The target was a bacterial carrier domain-containing protein: MNVYQATVLFRRVLENPQVTAESDFFHAGGDSLLATRVLSAVAREYGVELTFEDFLLAPTPAALASTVTGGPR

The starting antibody Fv, numbered sequentially along its heavy (HC) and light (LC) chains, was: VH: EVQLVQSGAEVKKPGSSVKVSCKASGGTFTKKISSWVRQAPGQGLEWMGVISFNTGLSNYAQKFQGRVTITADESTSTAYMELSSLRSEDTAVYYCARRVYDDSGQAVTYWGQGTLVTVSS VL: NFMLTQPHSVSESPGKTVTISCTRSSGNGELLSLQWYQQRPGSAPTTVIYEGSNRPSGVPDRFSGSIDSSSNSASLTISGLKTEDEADYYCQSIDLSARRYVFGGGTKLTVL

All structures and changes in binding described here were predictions, not measurements.

The first mutant combined HC S58R and LC L96K. The serine had only grazed target L57, while the leucine had rested against target F26, F52 and L56. With both substitutions in place, predicted binding was about the same, and the starting design remained the current lead. The arginine stayed marginal and the lysine kept only F26, a loss of contact that the outcome did not reflect.

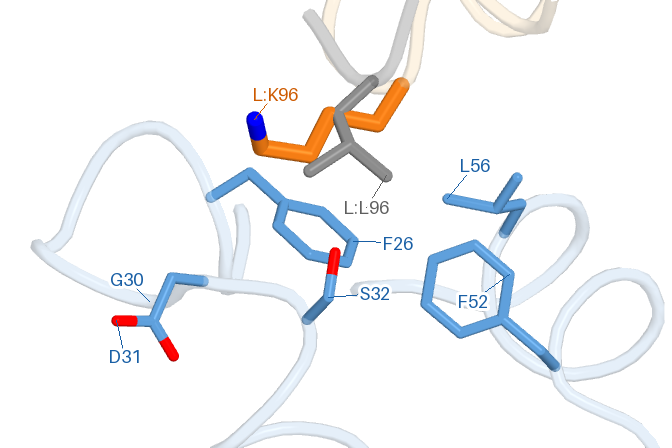
LC L96K is shown near target F26, F52 and L56, with the old side chain gray, the new one orange and target residues blue. In every panel, a dashed line is a polar contact in that particular model; the description keeps to bonds found in a majority of the models.

LC G29F replaced a glycine that had no stable contact with the target. Computed binding strength seemed level with the current lead, which was kept. The phenylalanine found no partner either, so its ring probably had nothing to bury against.

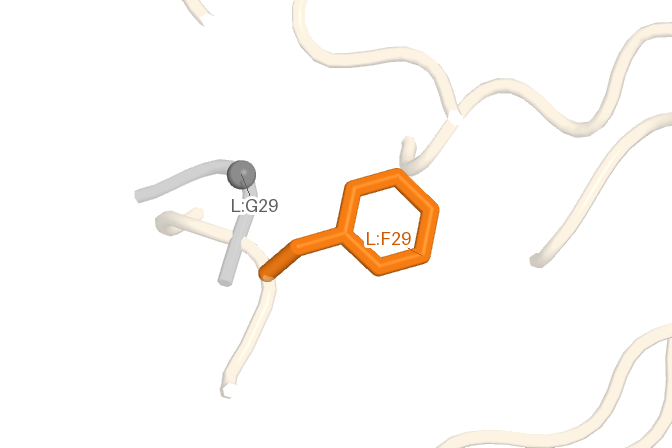
LC G29F is shown with no target residue near enough to draw.

LC I94L altered a residue lying against target E53. The modelled interface became neither stronger nor weaker, and isoleucine was retained. Leucine met target F52 and L56 instead, while LC L32 lost F52, suggesting an even trade.

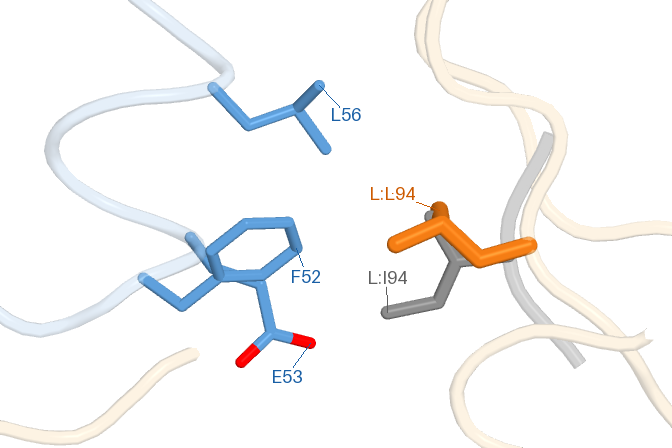
LC I94L is shown with target F52, E53 and L56.

HC K31L was paired with LC S97A. The lysine had touched target T51 and formed a salt bridge with E49; the serine had brushed target H27. Predicted binding persisted essentially unchanged, and neither substitution was kept. Leucine made no lasting contact, alanine skimmed target F26, and HC T55 left target D54. The salt bridge appeared dispensable, as exposed ion pairs often are.

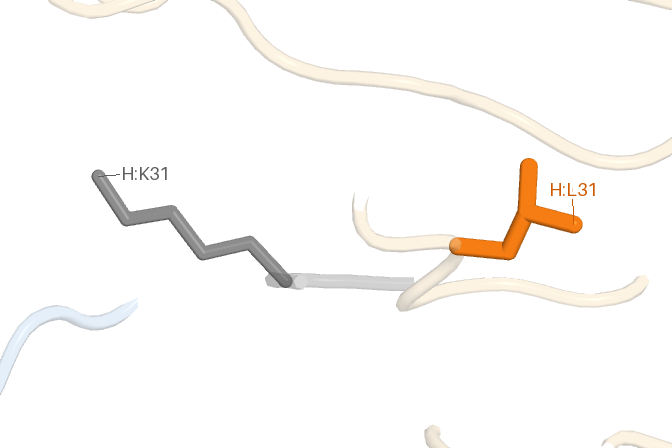
HC K31L is shown with the old binder laid onto the new pose and no target residue within drawing range.

HC K31L next accompanied HC T55H, whose threonine had lain against target D54 and T67. According to the prediction, this mutant held the target no better or worse, and it was set aside. Leucine again lacked a partner, histidine kept only T67, and HC S52 and N54 lost their hydrogen bonds to target D54. Those bonds apparently added little.

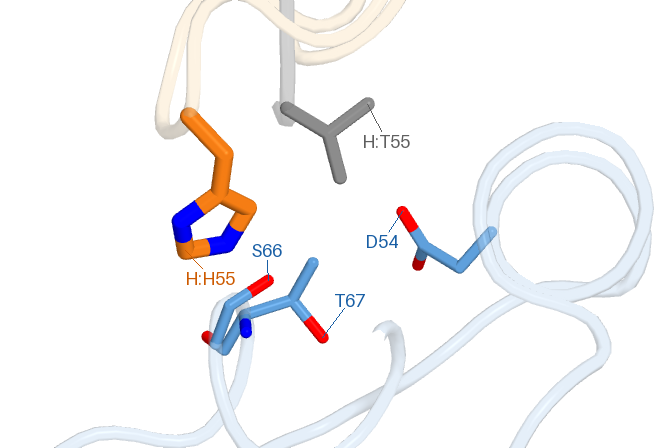
HC T55H is shown with target D54, S66 and T67.

HC V50I came with LC E30L. The valine had contacted target L57, and the glutamate had hydrogen-bonded to target S32. This mutant was predicted to bind better and became the current lead. Isoleucine reached target E53 as well as L57, and leucine covered target S32 and L33. LC S33 and I94 gained target F52, and LC S97 gained F26, although HC N54 and T55 released target D54. Broader nonpolar packing may have helped, but neither substitution could be credited alone.

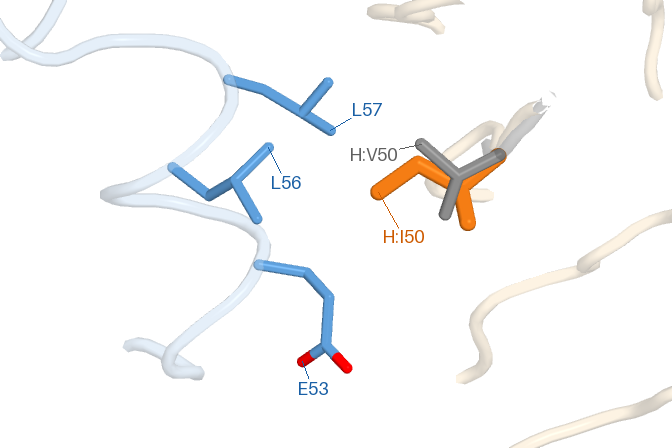
HC V50I is shown with target E53, L56 and L57.

LC L96R replaced the leucine seated among target F26, F52 and L56. With arginine in place, predicted binding was far worse, and the mutant was dropped. It could not be positioned reliably on the target. A charged group probably suited this hydrophobic patch poorly, but lysine had been tolerated in another background, so arginine's bulkier tip or the changed surroundings may also have mattered.

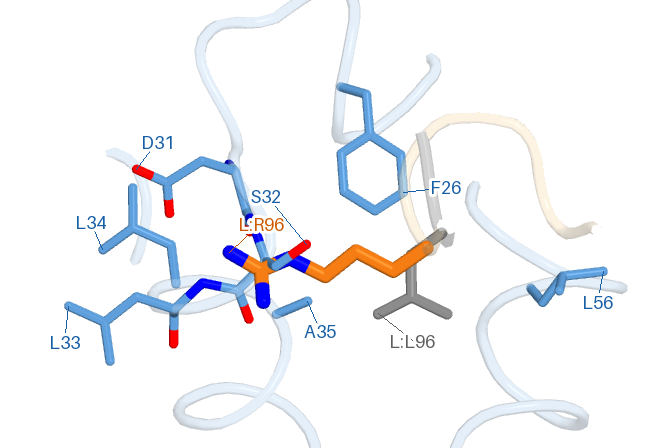
LC L96R, laid onto the earlier design's pose, is shown near target F26, S32, L33 and L56.

HC S52Y and LC S97Y replaced two serines, the first at the fringe of target D54 and L57, the second against target F26. Computed binding strength was lower than for the current lead, which stood. HC Y52 hydrogen-bonded to D54 and leaned on L57, and LC Y97 kept F26. However, HC L57, HC Y101 and LC S33 all lost packing, suggesting that the added bulk displaced existing contacts.

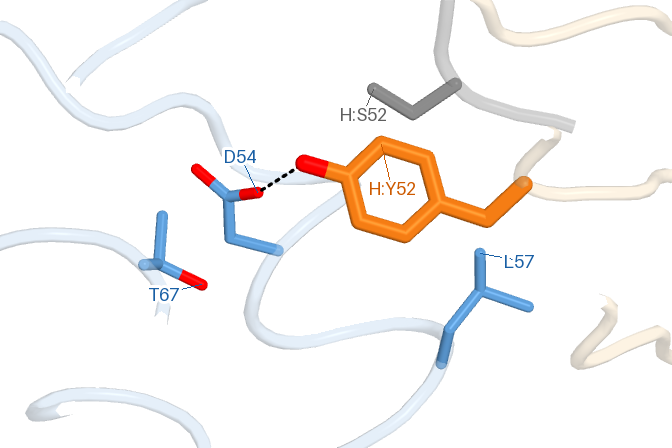
HC S52Y is shown with target D54, L57 and T67.

HC Y101L removed a tyrosine that lay across target T51 and E53 and hydrogen-bonded to the latter. The modelled interface became weaker, so tyrosine stayed. Leucine touched target E49 and T51 but lost E53, and its inability to donate a hydrogen bond to that carboxylate was a likely cause.

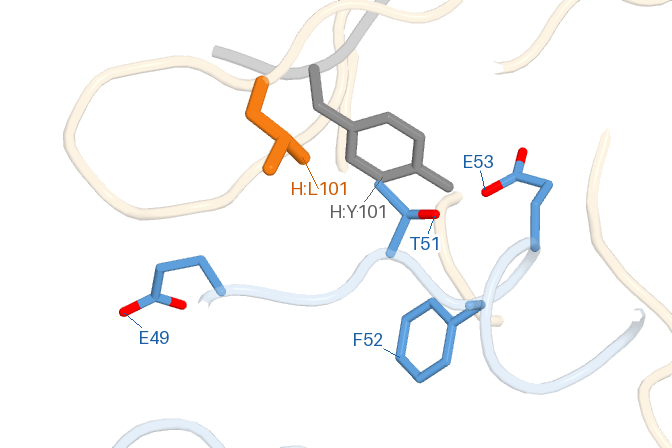
HC Y101L is shown with target E49, T51, F52 and E53.

HC N59V was combined with LC A98G. The asparagine had scarcely reached target L56 and L57, and the alanine had no regular partner. Predicted binding improved, and both substitutions entered the current lead. Valine settled against target L57, plausibly a better match for a leucine than a polar amide had been. Glycine made no lasting contact but might have eased the loop's conformation, so their shares remained unresolved.

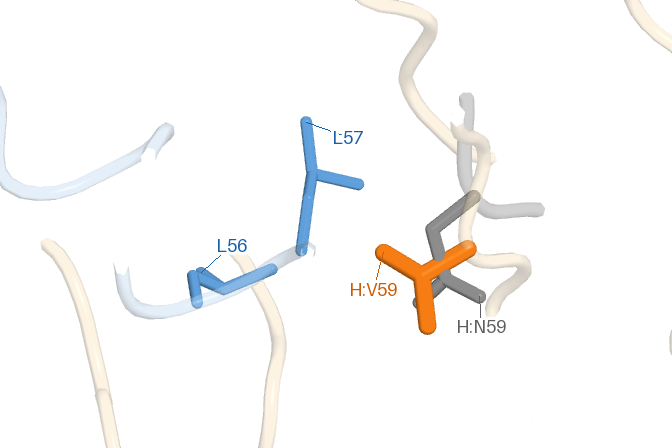
HC N59V is shown with target L56 and L57.

HC T30S trimmed a threonine that had not steadily engaged the target. The prediction left the antibody no better or worse at holding on, and the current lead stood. Serine was equally uninvolved, and the loss of packing between LC L30 and target S32 had no evident cost.

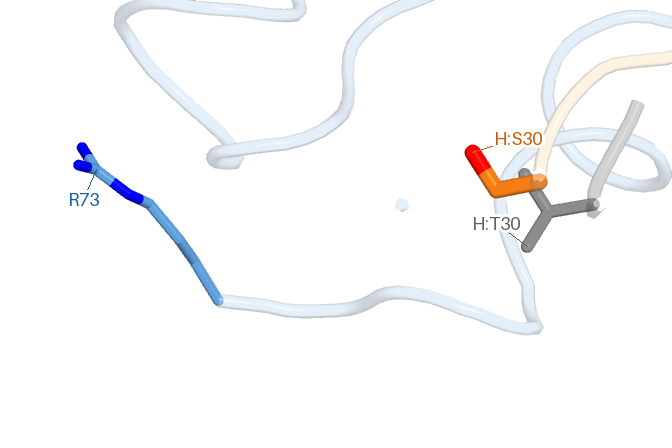
HC T30S is shown with target R73.

HC I50L and LC L30W changed an isoleucine touching target L57 and a leucine touching target S32 and L33. The mutant was expected to bind about as well and was not adopted. HC L50 preserved the L57 contact, whereas the tryptophan merely brushed L33. Exact side-chain shape seemed to matter little for this pair.

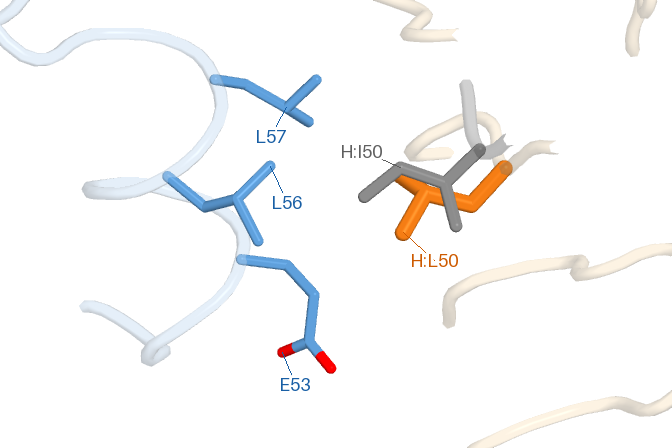
HC I50L is shown with target E53, L56 and L57.

HC I33Y replaced an isoleucine whose only partner was target E53. With tyrosine in place, the antibody was predicted to bind better, and it became the current lead. The ring spanned target T51, E53 and L57, with hydrogen bonds to T51 and D54. LC R99 gained a hydrogen bond to the backbone of target L57, while HC K31, HC I50 and LC S33 each lost a contact. A ring tipped with a hydroxyl probably suited this partly polar, partly nonpolar surface.

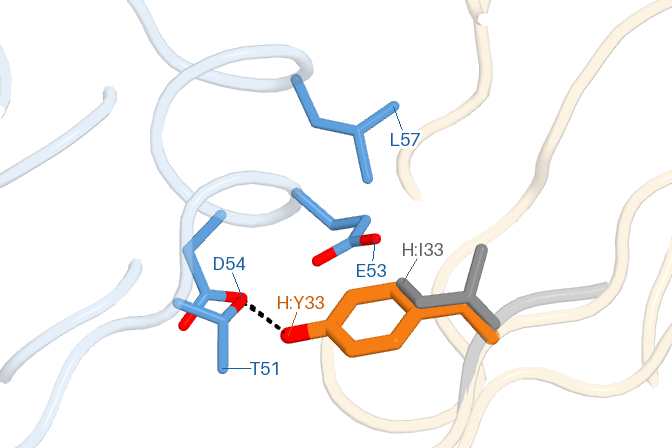
HC I33Y is shown with target T51, E53, D54 and L57.

LC R100S was tested with LC Y101R. The original arginine had grazed target L56, and the tyrosine had both pressed against and hydrogen-bonded to target E53. Computed binding strength fell far below that of the current lead, and both substitutions were discarded. Serine made no stable contact, while the new arginine formed a salt bridge with E53. Despite some gains elsewhere, LC R99 lost its bonds to the target backbone at L56 and L57, and HC Y33 its packing on target T51. Charge pairing apparently could not offset the wider disturbance, which either substitution might have caused.

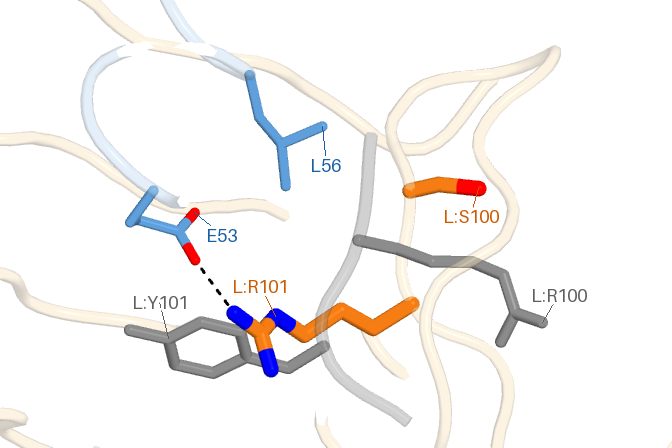
LC Y101R and R100S are shown with target E53 and L56.

HC Y33L removed the tyrosine engaging target T51, E53, D54 and L57. The modelled interface weakened, and the current lead was kept. Leucine touched only E53, as isoleucine had. Although HC K31, HC I50 and LC I94 recovered contacts, an aliphatic side chain seemed unable to replace tyrosine's reach and hydrogen bonds.

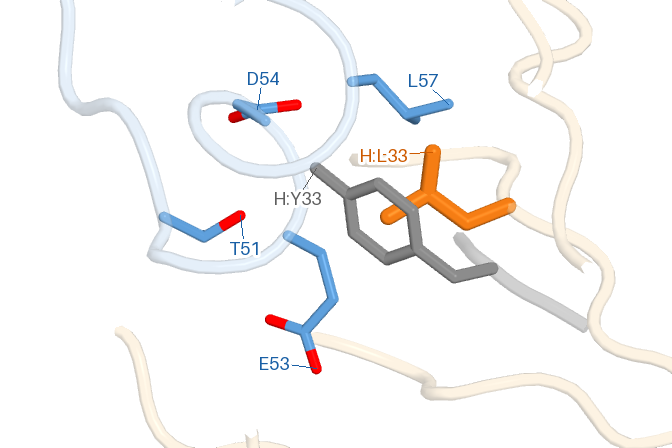
HC Y33L is shown with target T51, E53, D54 and L57.

HC Y33A shortened the same tyrosine, while LC N28R replaced an asparagine at the edge of target L33. Predicted binding deteriorated sharply, and neither was carried forward. Alanine retained only target E53, and arginine found no steady partner. Losing the ring was a plausible cause, though a cost from the arginine could not be excluded.

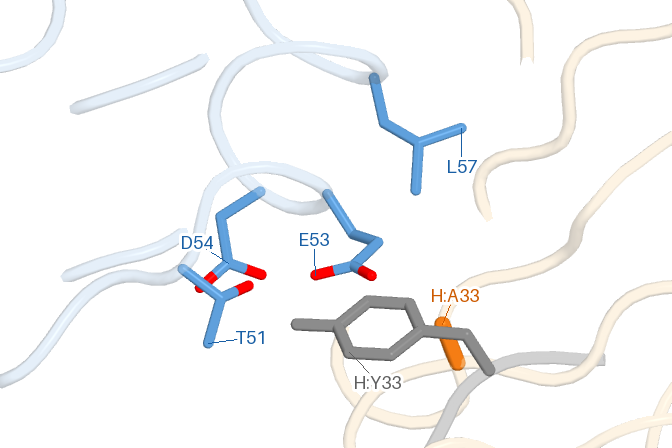
HC Y33A is shown with target T51, E53, D54 and L57.

HC I50Y was joined with HC Y101K. The isoleucine by then only skimmed target E53, L56 and L57, while the tyrosine held target T51 and E53. According to the prediction, the mutant was far worse at holding the target, and it was rejected. HC Y50 lay against L56 and L57, but lysine made no lasting contact, and HC Y33 lost its hold on T51. Removing HC Y101 probably hurt again, perhaps compounded by crowding from the new ring.

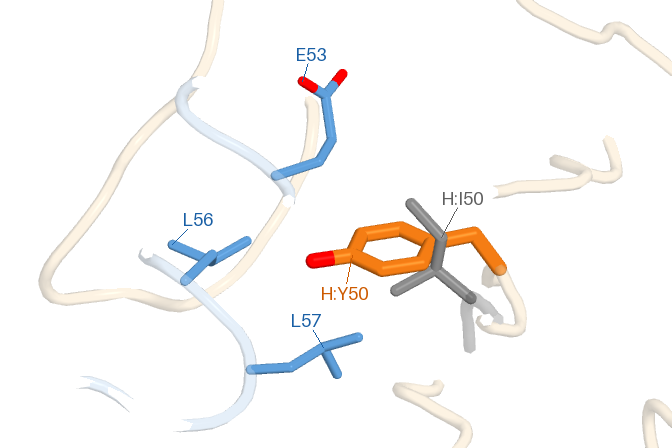
HC I50Y is shown with target E53, L56 and L57.

The best design overall carried HC I33Y, V50I and N59V with LC E30L and A98G. It was predicted to bind far better than the start, through a confidently modelled interface, and its sequence was: VH: EVQLVQSGAEVKKPGSSVKVSCKASGGTFTKKYSSWVRQAPGQGLEWMGIISFNTGLSVYAQKFQGRVTITADESTSTAYMELSSLRSEDTAVYYCARRVYDDSGQAVTYWGQGTLVTVSS VL: NFMLTQPHSVSESPGKTVTISCTRSSGNGLLLSLQWYQQRPGSAPTTVIYEGSNRPSGVPDRFSGSIDSSSNSASLTISGLKTEDEADYYCQSIDLSGRRYVFGGGTKLTVL

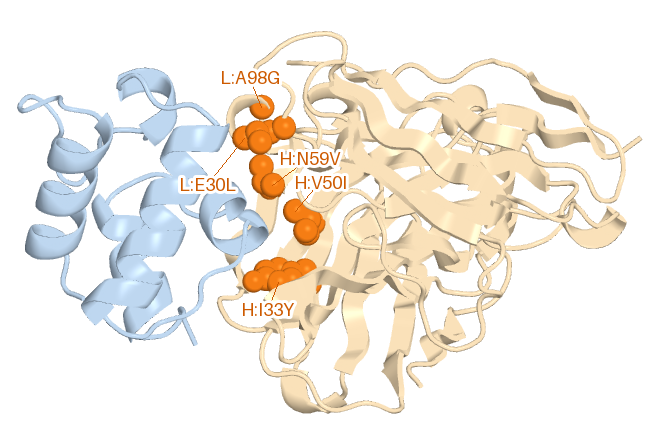
The whole final complex is shown with the target pale blue, the antibody pale orange and the side chains that differ from the start as orange spheres.

At target T51, E53 and D54, the predictions favored tyrosines able to pack and hydrogen-bond at once, at HC 33, HC 101 and probably LC 101, alongside a salt bridge from HC R99 to E53. On the nonpolar surfaces they favored modest aliphatic side chains: LC L96 against target F26, F52 and L56, LC L32 against F52, LC L30 beside target S32 and L33, and HC L57 and V59 against target L57. LC R99 supplied hydrogen bonds to the target backbone at L56 and L57.

The predictions disfavored arginine at LC 96 and aliphatic replacements for the tyrosines at HC 33 and 101. On the less certain evidence of paired substitutions, they also argued against crowding in extra tyrosines at HC 50, HC 52 or LC 97, and against trading either chain's Y101 for a positive charge, even beside an acidic target residue.